The target is a tail specific protease domain-containing protein from Mesobacillus boroniphilus, possibly a single domain of it. The site combines its N-terminal helix with a short helical turn and a strand near its C-terminus.

Target sequence: MAAVLRGYIGCKVIIGTECAGKAKKVNGRISFVGTDFVELVIHENNKVSQNHSKKKYRMIPFDTINWFEMDEGNNA

Starting antibody Fv: VH: EVKLVESGEGLVKPGGSLKLSCAASGFTPGAILESWVRQTPEKRLDWVAYILHGAANTYYADTVKGRFTISRDNARNTLYLQMSSLKSEDTAMYYCTRSILRKMSIYIDVWGTGTTVTVSS VL: DIVMTQSQKFMSTSVGDRVSVTCKASQNVKKGLAWYQQKSGQSPKVVIYSASNRASGVPDRFTGSGSGTDFTLTISNVQSEDLAEYFCHQGYGLPFTFGGGTKLEIK

A model of the two together, with the target as the first chain:
Amino acid sequence: MAAVLRGYIGCKVIIGTECAGKAKKVNGRISFVGTDFVELVIHENNKVSQNHSKKKYRMIPFDTINWFEMDEGNNA
Amino acid sequence: EVKLVESGEGLVKPGGSLKLSCAASGFTPGAILESWVRQTPEKRLDWVAYILHGAANTYYADTVKGRFTISRDNARNTLYLQMSSLKSEDTAMYYCTRSILRKMSIYIDVWGTGTTVTVSS
Amino acid sequence: DIVMTQSQKFMSTSVGDRVSVTCKASQNVKKGLAWYQQKSGQSPKVVIYSASNRASGVPDRFTGSGSGTDFTLTISNVQSEDLAEYFCHQGYGLPFTFGGGTKLEIK
Repeated sequence: MAAVLRGYIGCKVIIGTECAGKAKKVNGRISFVGTDFVELVIHENNKVSQNHSKKKYRMIPFDTINWFEMDEGNNA
Repeated sequence: EVKLVESGEGLVKPGGSLKLSCAASGFTPGAILESWVRQTPEKRLDWVAYILHGAANTYYADTVKGRFTISRDNARNTLYLQMSSLKSEDTAMYYCTRSILRKMSIYIDVWGTGTTVTVSS
Repeated sequence: DIVMTQSQKFMSTSVGDRVSVTCKASQNVKKGLAWYQQKSGQSPKVVIYSASNRASGVPDRFTGSGSGTDFTLTISNVQSEDLAEYFCHQGYGLPFTFGGGTKLEIK
């Protein structure tokens, strides 16, 4: 799994997760892939950040991933 | 509904070349890999090559590295396998496949119909 | 490479019986295991993914179990149409690898 996801570093993706039995979606750009987790940069709207967007990082353990999808919006 | 149809079957001599094509009809939501898998006459399944769905990264089995090239034409929704320096052990039924990620598992969701490659003198 | 071993090459059973096909991984693949059914003259089809989840349209007499290194496909109330070869496949680590297959014969 890690090696496949490393090939998507820099790509915008949608990852379906599960937390406490509740399904969630996480949209973001893959920034790092560890041995058992993937890190997404979640695009935060511009809250008047002057230097760069206020970036939030989300660590998603592989054990919580239910599905994966390319975000077609990254065709820009 | 996705259908994968391979073409390019052939009988070639050792050292020869052949190009396989895989036309996809439909869309596979959540596809993560597109690949070629072969089944030997002894029915053993071997992966051959992967390409990431929507990305350019490729991966090859050691037995085909330097001889086979996987590629994709996104506009035509078509996957290719260029085979060169063919050997008798490359004789197999070649399947085009698409894999998805569900519940911590990457698995082949769609198998093509298969195309036969025979390498003999 | 992660080696997938199906120690039974052939199994013979009767309609209505319960049969179990086993698969062992050389390394921990967690639940990253699928089972494929291949009937004579056809392409393989997934029947179980993520060790225990049935694919769409698969009868509930097919159950998958296990995690880590030891996995089992169980077919309860075997039917004549279950005559096929069954392959396990790990989708946890590249390169993804297949078991050698188990051919199920129905008497």

All structures and binding effects described here come from computation, with none measured. Residues are numbered sequentially along each chain, and binder residues are marked VH or VL.

At the start, VH I32, L33 and L52 and VL L94 and F96 gather around the target helix carrying A3, V4, G7 and Y8. CDR-H3 runs alongside target residues F62 to F68, and VL K30 forms a salt bridge with target D63.

## Step 1: VL L94D

With VL L94D in CDR-L3, the design is expected to be a stronger binder. The leucine rests against target A3 and V4. Aspartate keeps the A3 contact and hydrogen bonds to the backbone of target M1 and A3. The first turn of a helix exposes unpaired backbone NH groups, so a carboxylate plausibly serves as a cap. VH L52 also gains contact with target V4, VH I106 with M1, and VL Y92 with F62. The mutation enters the working design.

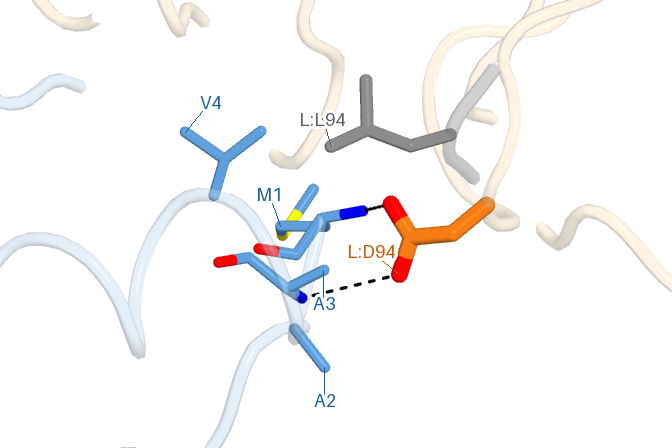
VL L94D beside target M1, A3 and V4, with the old side chain gray, the new one orange and target residues blue. In every panel, a dashed line is a polar contact in that particular model; some don't hold up in repeat predictions, and the text doesn't count them.

## Step 2: VH G54I and VL Y92F

Together, VH G54I and VL Y92F are predicted to be deleterious. In CDR-H2, isoleucine reaches target M70 and E72, where glycine only grazes M70. In CDR-L3, phenylalanine keeps the tyrosine's backbone hydrogen bond to target M1 but loses its packing against M1 and F62. VH K103 gains a backbone bond to target I65. The lost packing may outweigh these gains, but neither mutation can be blamed alone, and both are dropped.

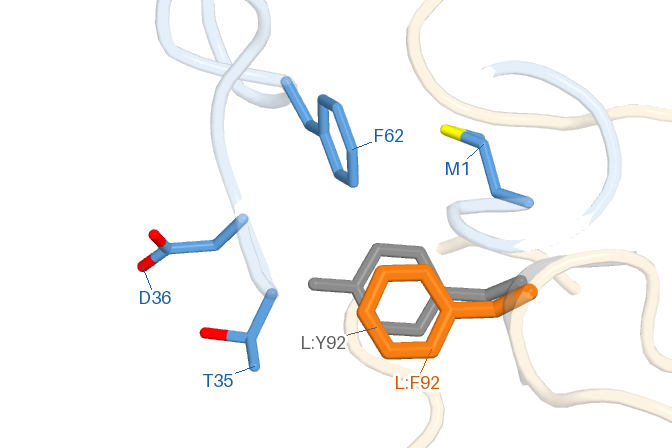
VL Y92F with target M1, T35, D36 and F62.

## Step 3: VH I32R

VH I32R, in CDR-H1, is expected to give a weaker binder. Isoleucine nestles among target V4, Y8 and F68, while arginine retains only the backbone hydrogen bond to Y8. VH L101 loses target F68 too, although VH A31 and A55 gain contacts nearby. A long, charged side chain probably suits this hydrophobic patch poorly, and isoleucine stays.

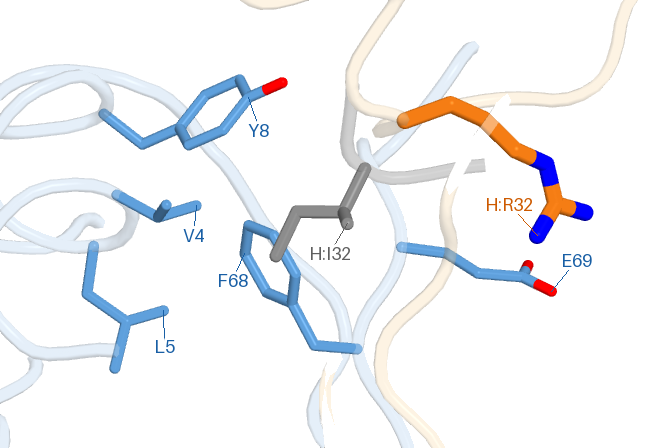
VH I32R among target V4, Y8 and F68.

## Step 4: VH A55Y

The prediction for VH A55Y is deleterious. Alanine sits at the fringe of target G7 and Y8, whereas tyrosine lies against Y8, C11 and M70. Meanwhile VH N57 loses target G7. The ring may displace CDR-H2 as it makes room for itself, so the added contact brings no net gain. The working design keeps alanine.

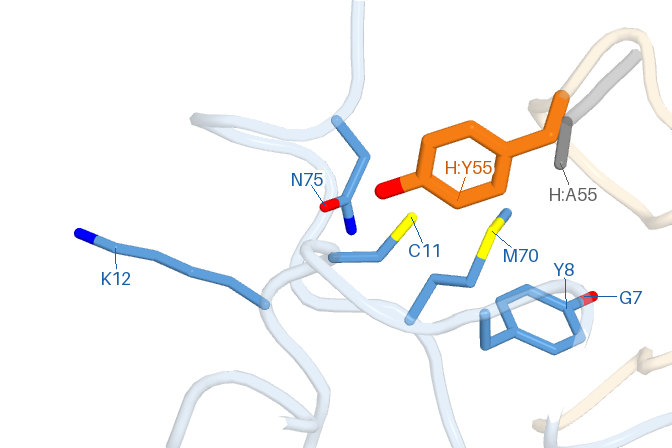
VH A55Y near target G7, Y8, C11 and M70.

## Step 5: VH I32P

A weaker binder is expected from VH I32P. Proline preserves the backbone hydrogen bond to target Y8 and the contact with F68, but gives up the isoleucine's packing against V4 and Y8. VH A55 picks up target Y8, while VL Y92 loses F62. Proline is nonpolar but seems too short to span the patch, and it is not kept.

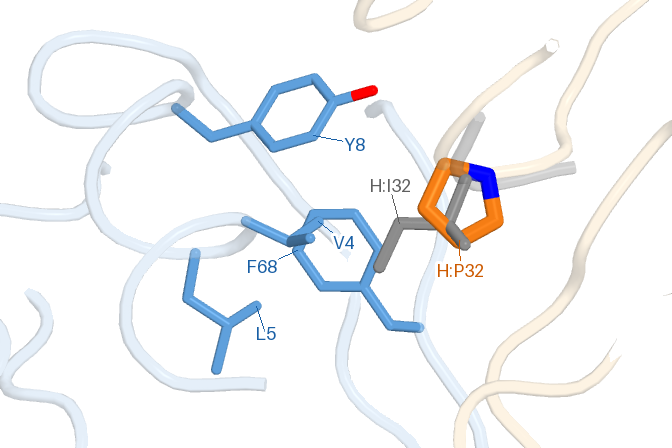
VH I32P with target V4, Y8 and F68.

## Step 6: VH L33F and VH L101F

Combining VH L33F in CDR-H1 with VH L101F in CDR-H3 is predicted to be deleterious. Each ring meets the same target residues as the leucine it replaces: V4 for VH 33, and M1, I65 and F68 for VH 101. Elsewhere, VH L52 loses target V4 and VL Y92 loses F62. The extra bulk may push neighbors away, though the two effects cannot be separated. Both leucines remain.

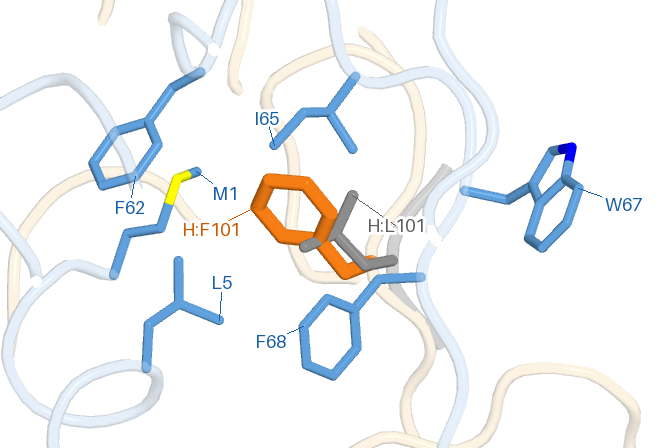
VH L101F with target M1, I65 and F68.

## Step 7: VH Y59L

VH Y59L is predicted to be neutral. This CDR-H2 tyrosine hydrogen bonds to the backbone of target A3, while leucine makes no lasting contact. VL F96 gains target M1. Either the bond contributes little or the new packing offsets its loss, and the working design is unchanged.

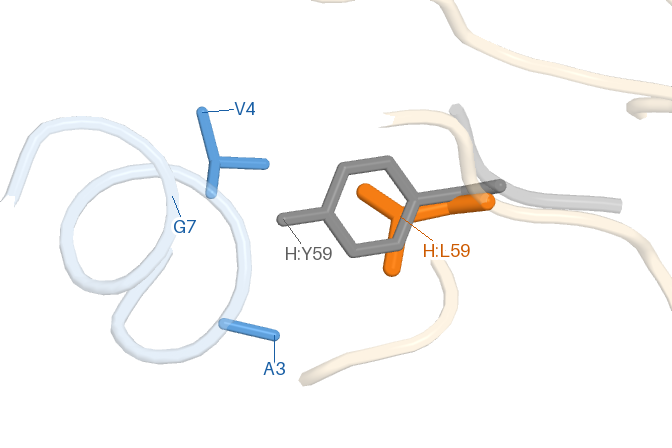
VH Y59L near target A3, V4 and G7.

## Step 8: VH I32F

The design carrying VH I32F is expected to be a weaker binder. Phenylalanine keeps the isoleucine's contacts and adds target L5, and VH A55 gains Y8. However, VH L33 and I106 both lose target V4, and VL D94 loses its hydrogen bond to M1. The ring appears to fit at its neighbors' expense. Taken with arginine and proline, this suggests that shape matters here as well as hydrophobicity, and isoleucine is retained.

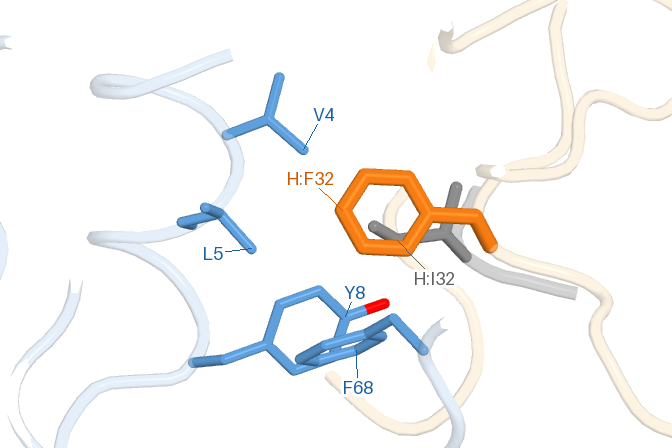
VH I32F among target V4, L5, Y8 and F68.

## Step 9: VH M104S

VH M104S, in CDR-H3, is predicted to be beneficial. Methionine leans on target F62 and D63 and makes a backbone-to-backbone hydrogen bond with I65. Serine keeps that bond and the D63 contact, and trades the F62 packing for hydrogen bonds to the backbone of F62, D63 and I65. A small hydroxyl can approach the main chain at the end of this helical turn, likely satisfying polar groups that methionine cannot. Serine is carried forward.

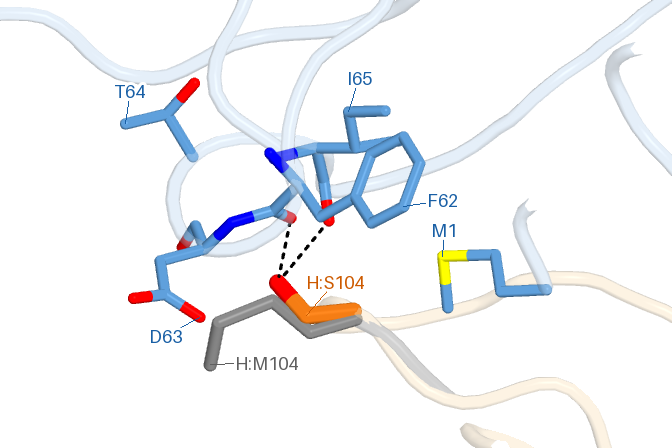
VH M104S beside target F62, D63 and I65.

## Step 10: VH G30A and VH A31T

The CDR-H1 pair VH G30A and VH A31T is expected to make a stronger binder. Neither does much directly: alanine skims target F68 and E69 as glycine did, and threonine brushes Y8 where the old alanine had no steady contact. Next door, VH P29 gains a backbone-to-backbone hydrogen bond with target M70 and contact with E72. The pair may settle the loop against the target strand. Both join the working design, with their separate shares unknown.

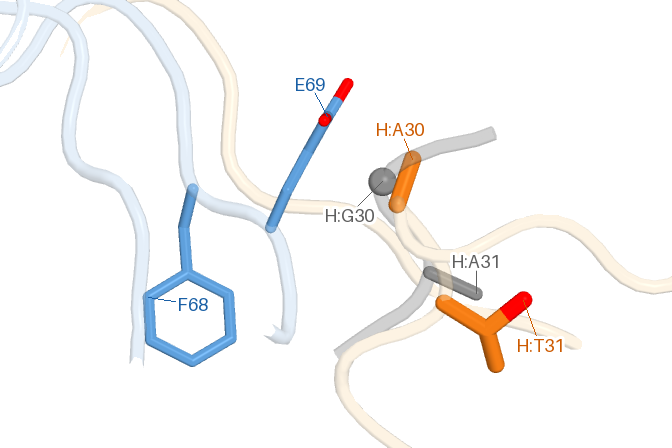
VH G30A and A31T near target F68 and E69.

## Step 11: VH G54K

A neutral effect is predicted for VH G54K. The glycine's backbone hydrogen bond to target Y8 gives way to lysine packing against M70, and VL K30 loses its salt bridge to target D63. These changes may roughly cancel. As with isoleucine in step 2, reaching M70 from here yields no evident gain, so glycine stays.

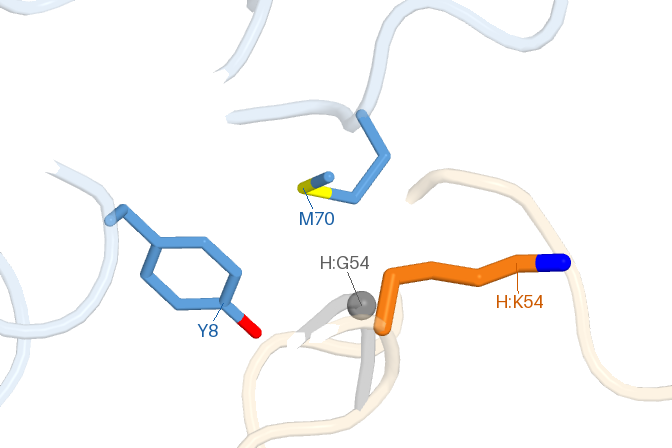
VH G54K with target Y8 and M70.

## Step 12: VH H53I and VH N57Q

In CDR-H2, VH H53I with VH N57Q is predicted to be neutral. Isoleucine keeps the histidine's hydrogen bond to target Y8, probably because it comes from the binder's backbone. Glutamine touches target G7 more lightly than asparagine does. Neither mutation is adopted.

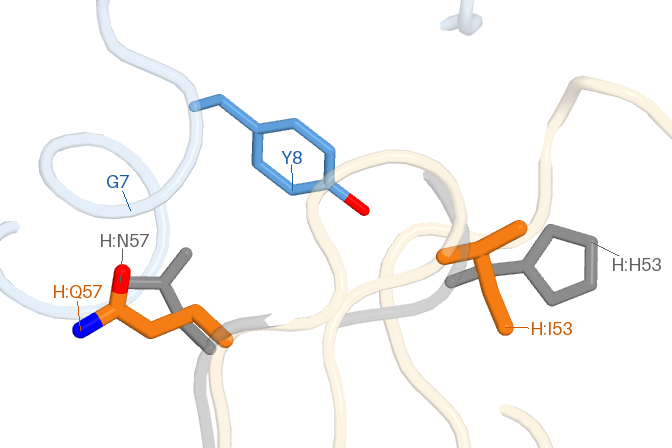
VH H53I and N57Q beside target G7 and Y8.

## Step 13: VH I100L

VH I100L is expected to leave binding about the same. Neither side chain holds a contact with the target from this CDR-H3 position, and such a conservative swap probably preserves the loop's shape. Isoleucine remains.

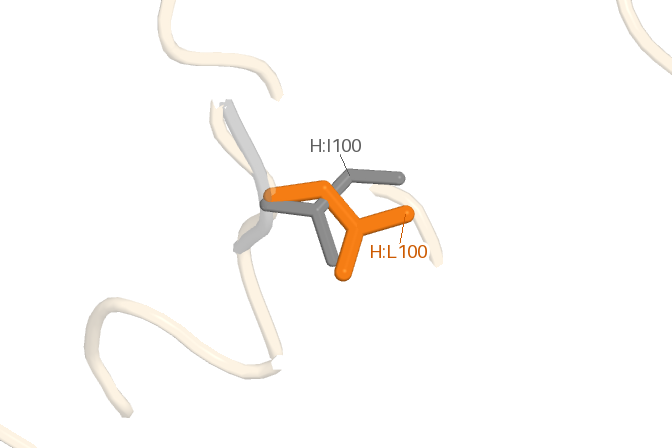
VH I100L, with no target residue close enough to be drawn.

## Step 14: VH N57Q

On its own, VH N57Q is predicted to be neutral. Both amides lie against target G7, which has no side chain to engage, so the extra methylene seems to offer nothing. The working design keeps asparagine.

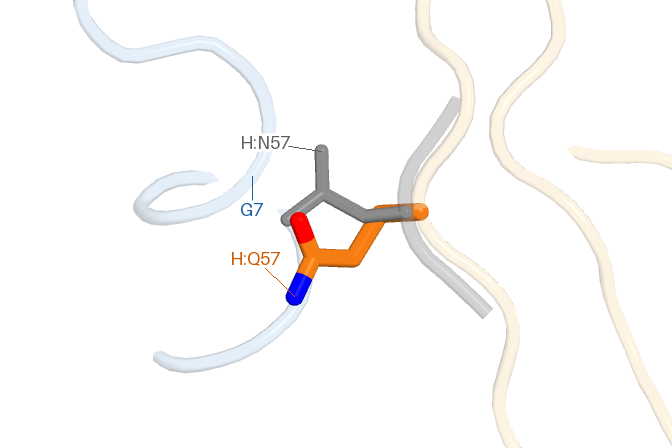
VH N57Q next to target G7.

## Step 15: VH H53W

With VH H53W, the design is expected to be neither a stronger nor a weaker binder. The backbone hydrogen bond to target Y8 persists, and the larger ring adds no steady contact. Histidine, isoleucine and tryptophan all support this bond, suggesting that the side chain matters little. Histidine stays.

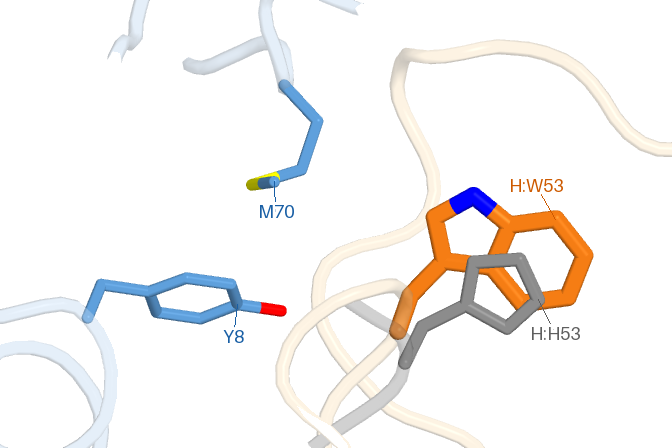
VH H53W near target Y8 and M70.

## Step 16: VH A30P

VH A30P is predicted to be deleterious. Proline, like alanine, only skims target F68 and E69, but VH P29 loses its backbone bond to target M70 and VL K30 loses its salt bridge to D63. Consecutive prolines may hold CDR-H1 in a shape that cannot pair with the strand. Since the salt bridge also disappears in the neutral step 11, the backbone bond is the likelier cause. Alanine is retained.

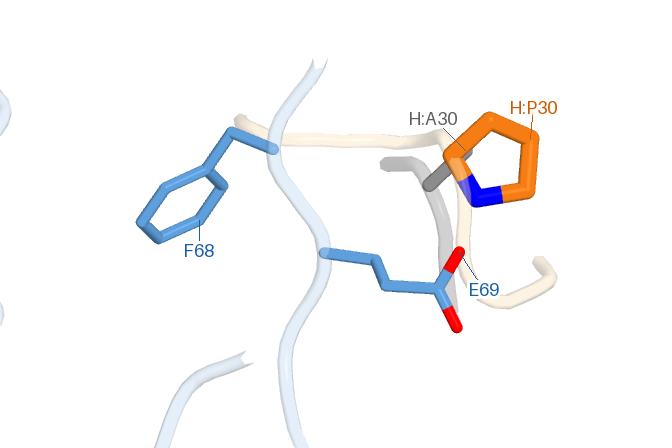
VH A30P near target F68 and E69.

## Step 17: VH S104K

VH S104K is expected to produce a much weaker binder. Lysine keeps the packing and hydrogen bond with target D63 and the backbone-to-backbone bond with I65, but loses the serine's other bonds to the backbone of F62 and I65. VH P29 also loses target E72. Even beside an acidic residue, a positive charge does not compensate. Like methionine, lysine is probably too long to sit snugly against this turn, and serine stays.

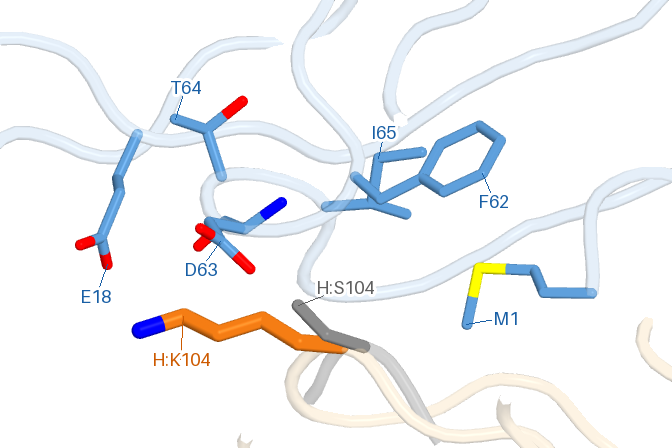
VH S104K beside target F62, D63 and I65.

## The final design

The best design overall is the one reached in step 10, carrying VL L94D and VH M104S, G30A and A31T. It is expected to be a much stronger binder than the start, and its interface is modelled with confidence. The VL D94 hydrogen bonds seen in step 1 are not among its steady contacts, so the helix cap remains a tentative explanation.

Final sequence: VH: EVKLVESGEGLVKPGGSLKLSCAASGFTPATILESWVRQTPEKRLDWVAYILHGAANTYYADTVKGRFTISRDNARNTLYLQMSSLKSEDTAMYYCTRSILRKSSIYIDVWGTGTTVTVSS VL: DIVMTQSQKFMSTSVGDRVSVTCKASQNVKKGLAWYQQKSGQSPKVVIYSASNRASGVPDRFTGSGSGTDFTLTISNVQSEDLAEYFCHQGYGDPFTFGGGTKLEIK

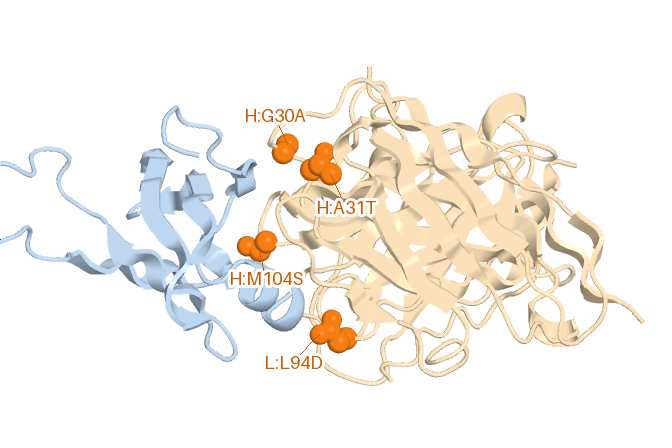
The final complex, with the target pale blue, the binder pale orange and side chains that differ from the start as orange spheres.

## What this target wants

The predictions favor a closely fitted hydrophobic center. Target V4 is surrounded by VH I32, L33, Y50, L52 and I106 and VL F96, while VH I32 also meets target Y8 and F68, and VH L101 covers I65 and F68. Medium aliphatic side chains suit VH 32, 33 and 101, with isoleucine preferred at 32.

Around that center, the predictions favor engaging the target's backbone. That means a small hydroxyl at VH 104 for target F62 to I65, and aspartate over leucine at VL 94 near the helix start. Main-chain bonds link VH K103 to target N66 and VL Y92 to M1, and alanine and threonine together at VH 30 and 31 appear to help VH P29 pair with M70. VH 53, 57, 59 and 100 tolerate the substitutions tried, without predicted gain.

The predictions argue against long side chains at VH 104, proline at VH 30, arginine, proline or phenylalanine at VH 32, and tyrosine at VH 55. They also disfavor the paired phenylalanines at VH 33 and 101, and VH G54I combined with VL Y92F. A larger side chain that reaches more of this target often costs its neighbors their own contacts.